Researcher: The target is PTS sugar transporter subunit IIB from the Terrabacteria group, possibly a single domain of it: MKRIIVACQGAVATSTIVKSKLKNFLDENGLEGQYEIVQCKVSEAQAKSRNADLCLETTQIVGEFFCPTYSAVPFLTKRGLPELKEKILEALK

The starting nanobody is: QVQLVESGGALVQPGGSLRLSCAASGFTARDYLSRWYRQAPGKEREWVAGMNKNGNLISYEDSVKGRFTISRDDARNTVYLQMNSLKPEDTAVYYCNVVAHRNYWGQGTQVTVSS

Structure prediction before any mutation:
């Protein structure tokens, strides 16, 4: 079971959109039923990353955590999305 | 090209100490974060300690805090776990995890704490 964090600075709507897009992407890539997505605030994400496989922040510039961490902005803007998708799949191998 | 080799696992008595090593061959110094996990028989693998790329952010699982210390030697690309005041509950296979562009896992090293 892979643990994935989606962290936001306060805009729950944005992290919910990212979670939905991430779920669709992972299910299309054969990971349905093999992951768990936890939404939280950025202030909580560092502690949760200690036992996570991936963290996506909804901000352009992301903090340093205890797991692979990337900006989820490409899910919203489409710019750099293929590169982000590749990083996500690599982190979850 | 890349390789993780754990060592240092042994049988020790309660109250003893061990230092685990994880040689991270093929990685660029300070360009990876590192974590230690452990797995006891019949249990889930659990996180023990973690260190970020810069080495300035370190965290421990509550039951090992104050007894275990994660550290890193950048010149040797080696991550350490110093384990003091060992208890029977610490018995497990300990795994080194290095995160660069993806997760890399070592083969594990057995630590047994028994009288």
């Amino acid at each position: 079971m892979k643990r994935i964090i989606v962290a936001c600075q306060g805009a729950v709507a944005t992290s919910t959109i990212v979670k939905s897009k991430l779920k669709n992407f992972l299910d299309e890539n054969g990971l349905e039923g093999q992951y768990e997505i936890v939404q939280c605030k950025v202030s909580e994400a560092q502690a949760k990353s200690r036992n996570a496989d991936l963290c996506l922040e909804t901000t352009q510039i992301v903090g340093e955590f205890f797991c692979p961490t990337y900006s989820a902005v490409p899910f919203l803007t489409k710019r750099g999305l293929p590169e982000l998708k590749e990083k996500i799949l690599e982190a979850l191998k | 090209q890349v390789q993780l080799v754990e060592s240092g696992g042994a049988l020790v008595q309660p109250g003893g100490s061990l230092r685990l090593s994880c040689a991270a061959s093929g990685f660029t110094a300070r360009d990876y974060l590192s974590r230690w996990y452990r797995q006891a028989p019949g249990k889930e693998r659990e996180w023990v300690a973690g260190m970020n790329k810069n080495g300035n952010l370190i965290s421990y699982e509550d039951s090992v805090k104050g007894r275990f210390t994660i550290s890193r030697d950048d010149a040797r690309n080696t991550v350490y776990l110093q384990m003091n005041s060992l208890k029977p509950e610490d018995t497990a296979v300990y795994y080194c995890n290095v995160v660069a562009h993806r997760n890399y896992w070592g083969q594990g090293t057995q630590v047994t704490v028994s009288s």

Modeller: All the structures here are computed, and every effect on binding is a judgement from how a model rates the interface, not a measurement.

Researcher: Numbering sequentially along each chain, what does R35Y in the binder's CDR1 do?

Modeller: It is predicted to weaken binding. Arg35 hydrogen-bonds to the backbone of target Ala52 and Phe66, whereas the tyrosine variant has no reliable placement. Arginine's flexible, donor-rich side chain suits backbone carbonyls, which a rigid ring probably cannot reach as well.

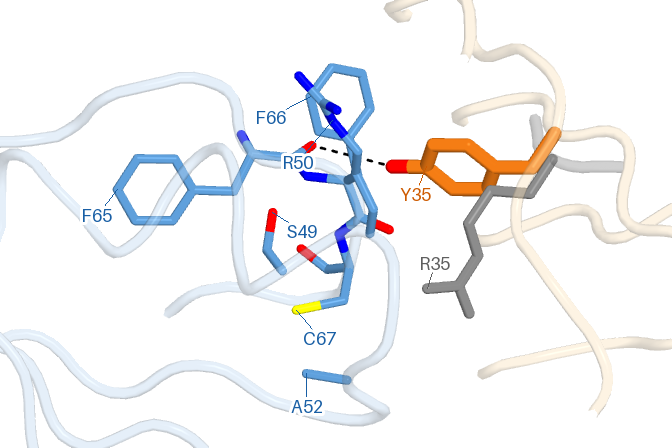
R35Y beside target Ala52 and Phe66, with the old side chain gray, the new one orange and target residues blue. These views use one predicted model apiece and draw its polar contacts as dashes; the text follows the consensus of the predictions, so the two can differ.

Researcher: And G50R with I58F, in CDR2?

Modeller: That variant scores below the starting design. Both original residues only graze target Phe66, and the new complex is uncertain. Added bulk may crowd this area, but either substitution could be responsible.

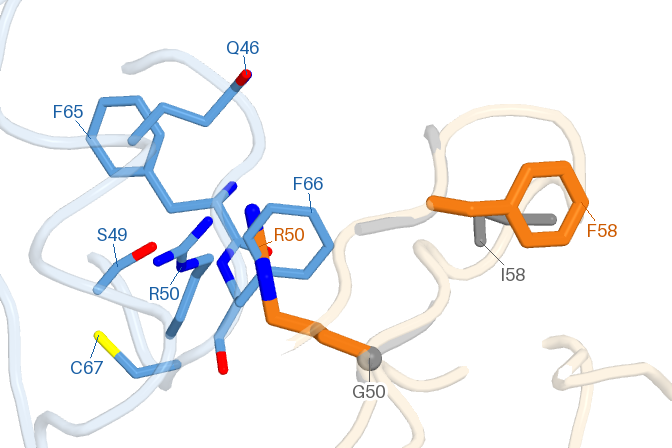
G50R and I58F laid onto the earlier pose, near target Arg50 and Phe66.

Researcher: What about N56T in CDR2 with N103H in CDR3?

Modeller: The modelled interaction gets much stronger, making this the running best. Position 56 has no consistent target contact either way. Asn103 only brushed target Asp53, Pro68 and Ala91, while His103 rests against Asp53 and hydrogen-bonds to its backbone. That points to histidine, though the pair doesn't isolate it.

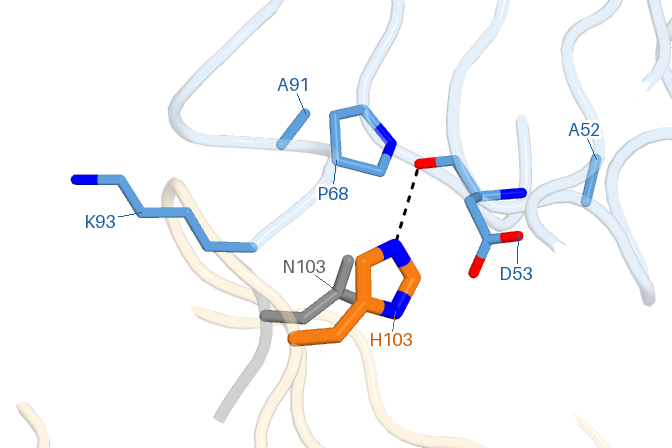
N103H with target Asp53, Pro68 and Ala91.

Researcher: How do L57F in CDR2 and R102N in CDR3 fare?

Modeller: They are far inferior by the score. Leu57 lay against target Gln46, Glu64 and Phe66, and Arg102 against target Glu90 and Lys93. Asparagine removes a positive charge near Lys93, yet the model cannot place this variant with confidence. The ring may fit poorly, or arginine's reach may be missed.

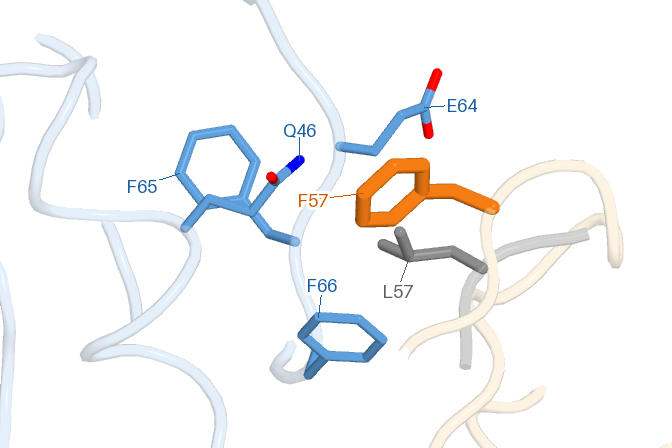
L57F among target Gln46, Glu64 and Phe66.

Researcher: Suppose two arginines go together, with R35M and R102F?

Modeller: That variant is much less likely to bind, by the model. In the running best, Arg35 hydrogen-bonds to the backbone of target Ser49, Arg50, Ala52 and Phe66. Methionine cannot donate such bonds, which may explain why no clear pose emerges, although replacing Arg102 could contribute.

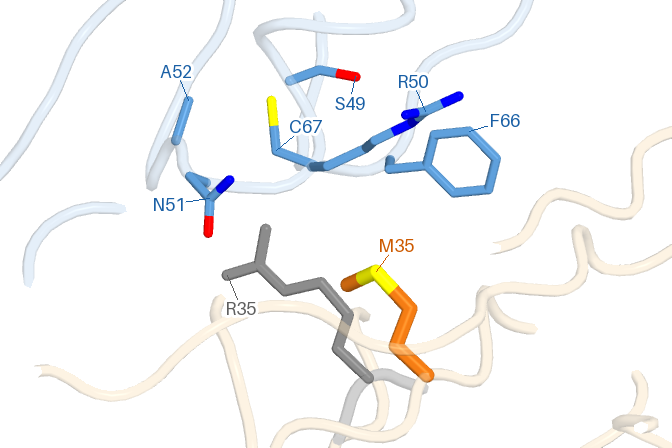
R35M with target Ser49, Arg50, Ala52 and Phe66.

Researcher: What happens with N52Y and S59D in CDR2?

Modeller: They are predicted to weaken binding greatly. Tyr52 touches target Glu64 and Phe65 but lacks Asn52's hydrogen bond to Glu64. Asp59 turns Ser59's hydrogen bond with target Arg50 into a salt bridge, while binder Arg35 loses its bond to target Ser49. A new salt bridge doesn't guarantee a better design.

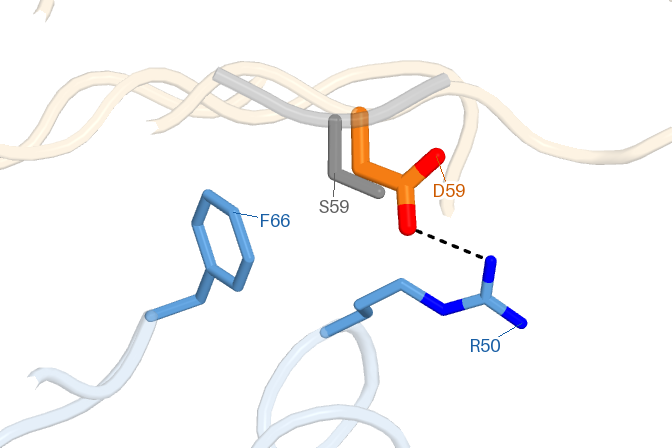
S59D beside target Arg50 and Phe66.

Researcher: And V99I in CDR3?

Modeller: It scores above the running best and replaces it. Both side chains lean on target Pro68, a natural partner for nonpolar groups. Elsewhere, binder Arg35 gains contact with target Asn51, and Arg102 forms a salt bridge with target Glu90, so the benefit may come from a shift in seating.

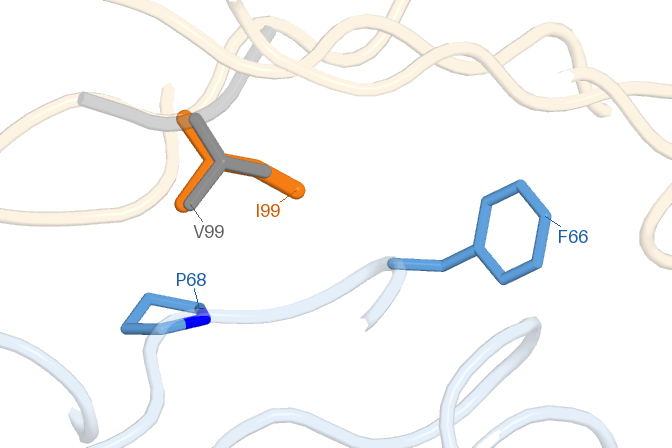
V99I near target Phe66 and Pro68.

Researcher: What does H103N do?

Modeller: The modelled interaction gets weaker. Asparagine gives up target Asp53 for backbone-mediated hydrogen bonds with Glu90 and Lys93. Binder Leu33 reaches target Pro68, but Arg35 loses its hold on target Ser49, Arg50 and Asn51. This reversal isolates histidine's value and suggests it helps position the wider interface.

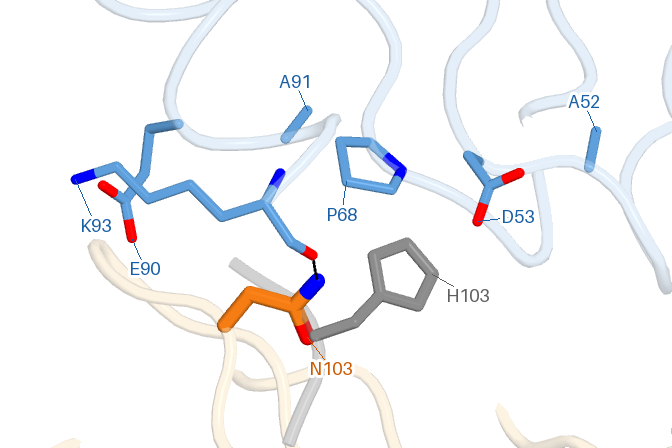
H103N with target Asp53, Glu90 and Lys93.

Researcher: How about L33I in CDR1?

Modeller: Predicted binding is essentially unchanged, so Leu33 stays. Both isomers sit against target Phe66 and Cys67, a nonpolar patch that seems to accept either branching pattern.

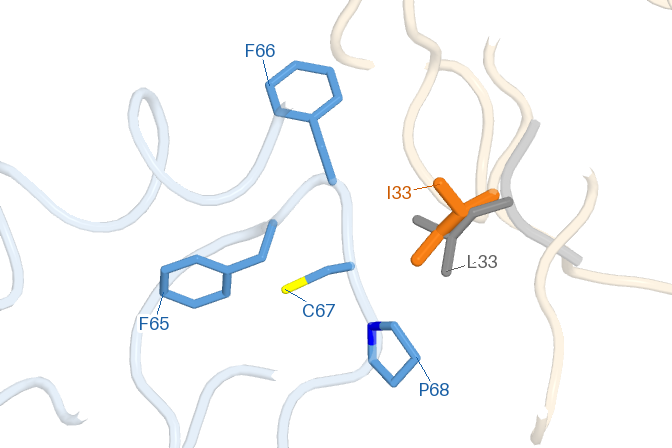
L33I beside target Phe66 and Cys67.

Researcher: And K53R in CDR2 with H101R in CDR3?

Modeller: The pair is superior by the score and is carried forward. Neither residue at position 53 engages the target consistently. Arg101 keeps the backbone hydrogen bond to target Ala91 and adds contact with Glu90. A long, positive side chain suits that acidic neighbour, though the substitutions aren't separated.

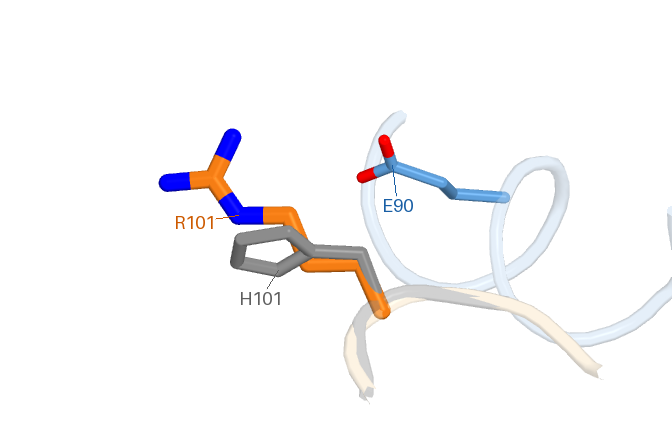
H101R beside target Glu90.

Researcher: What about N52Y with S59I?

Modeller: This variant scores far below the running best, and its placement is unreliable. Asn52 only skimmed target Glu64 and Phe65 here, but Ser59 hydrogen-bonded to target Arg50, which an isoleucine side chain cannot do. Tyrosine's bulk is an equally plausible cause.

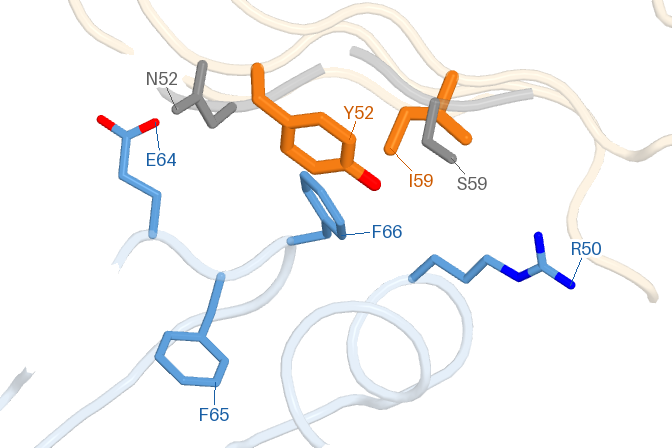
S59I and N52Y near target Arg50, Glu64, Phe65 and Phe66.

Researcher: How does L33I fare alongside I99A?

Modeller: The variant is more likely to bind, by the model, and becomes the running best. Ile33 keeps target Phe66 and Cys67 but leaves Pro68, which Ala99 still touches and His103 now reaches. Binder Tyr37 gains a hydrogen bond to target Arg50's backbone as Trp47 loses one, and Arg35 and Tyr37 draw away from target Asn51. The contacts don't clearly explain the gain. With isoleucine earlier beating valine, position 99 follows no simple size rule.

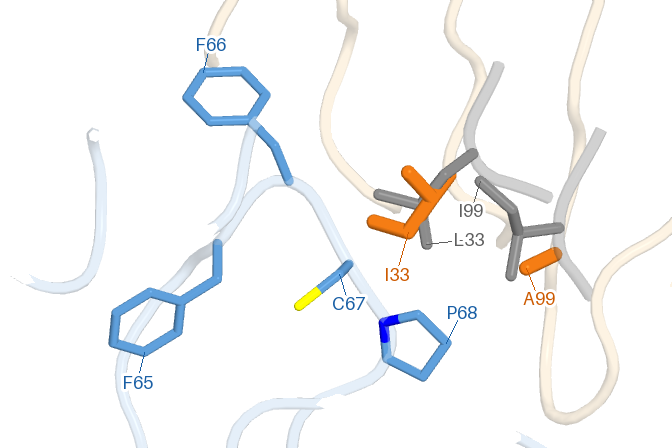
L33I and I99A with target Phe66, Cys67 and Pro68.

Researcher: And G50T with S59K?

Modeller: The modelled interaction gets much weaker, with no dependable pose. Lysine would put a positive charge beside target Arg50, Ser59's hydrogen-bond partner, and threonine adds bulk where glycine grazed target Phe66. Either could be the problem.

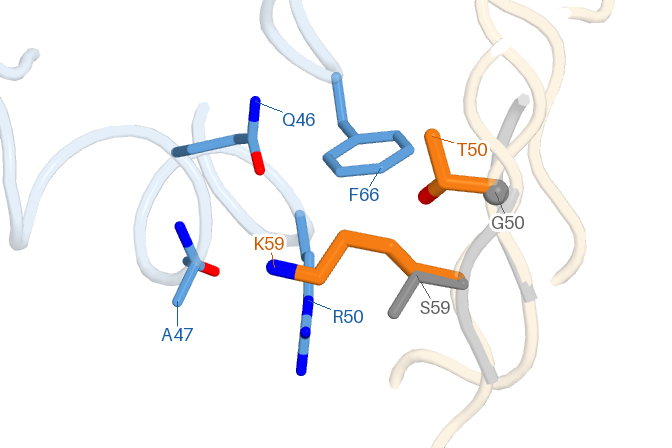
S59K and G50T laid onto the earlier pose, near target Arg50 and Phe66.

Researcher: What does N52S do?

Modeller: It is predicted to strengthen binding and is kept. Serine touches target Glu64 without asparagine's hydrogen bond, but binder Asn54 now supplies one, and Trp47 regains its bond to target Arg50's backbone. The smaller residue may let CDR2 settle closer.

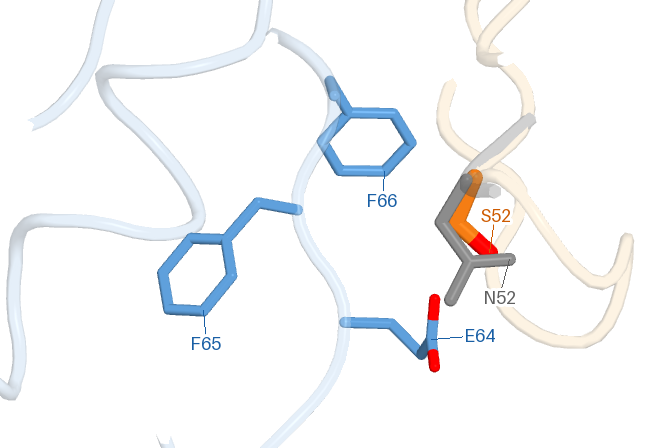
N52S with target Glu64, Phe65 and Phe66.

Researcher: And S52L?

Modeller: Leucine is inferior by the score. It touches target Phe66 as well as Glu64, but binder Tyr37 loses a hydrogen bond to target Asn51, and Trp47 loses its Arg50 backbone bond and Asn51 contact. Bulk here seems to displace the framework, a reading that also fits the Tyr52 variants.

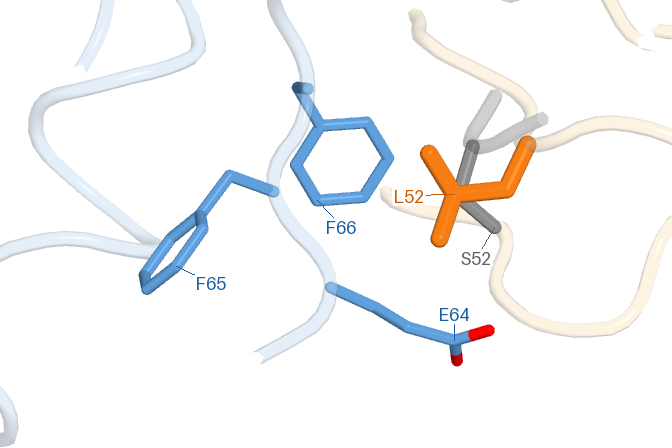
S52L with target Glu64, Phe65 and Phe66.

Researcher: What about L57Q?

Modeller: It scores about level with the running best, so Leu57 remains. Glutamine keeps target Glu64 and Phe66 but loses Gln46, while binder Ser59 gains packing against target Arg50. This position apparently tolerates a polar side chain.

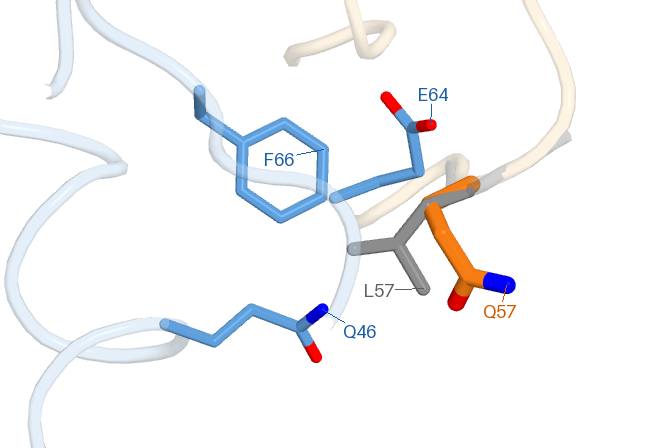
L57Q among target Gln46, Glu64 and Phe66.

Researcher: Which design is best overall?

Modeller: The one carrying L33I, N52S, K53R, N56T, V99A, H101R and N103H. It scores far above the start, with a confidently predicted interface: QVQLVESGGALVQPGGSLRLSCAASGFTARDYISRWYRQAPGKEREWVAGMSRNGTLISYEDSVKGRFTISRDDARNTVYLQMNSLKPEDTAVYYCNVAARRHYWGQGTQVTVSS

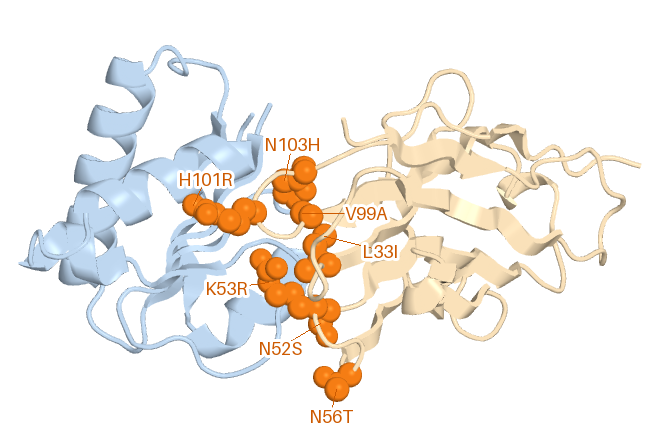
The final complex, with the target pale blue, the binder pale orange and side chains that differ from the start as orange spheres.

Researcher: So what does this target want from a binder?

Modeller: The predictions favor hydrogen-bond donors for its exposed backbone: Arg35 for target Ser49, Arg50, Ala52 and Phe66, and His103 for target Asp53. Framework Tyr37 and Trp47, along with Ser59, hold target Arg50 and Asn51.

Around target Phe66, Cys67 and Pro68, they favor aliphatic residues: leucine or isoleucine at binder position 33, and alanine at 99 when paired with Ile33. Position 57 accepts leucine or glutamine. Near target Glu64, a small Ser52 is preferred, with Asn54 providing the hydrogen bond. Binder Arg101 ends up in a salt bridge with target Glu90.

The predictions argue against replacing Arg35 or His103, or putting bulk at position 52. Enlarging Gly50, replacing Ser59 or Arg102, and introducing phenylalanine at 57 or 58 also look risky, although that evidence comes only from paired substitutions.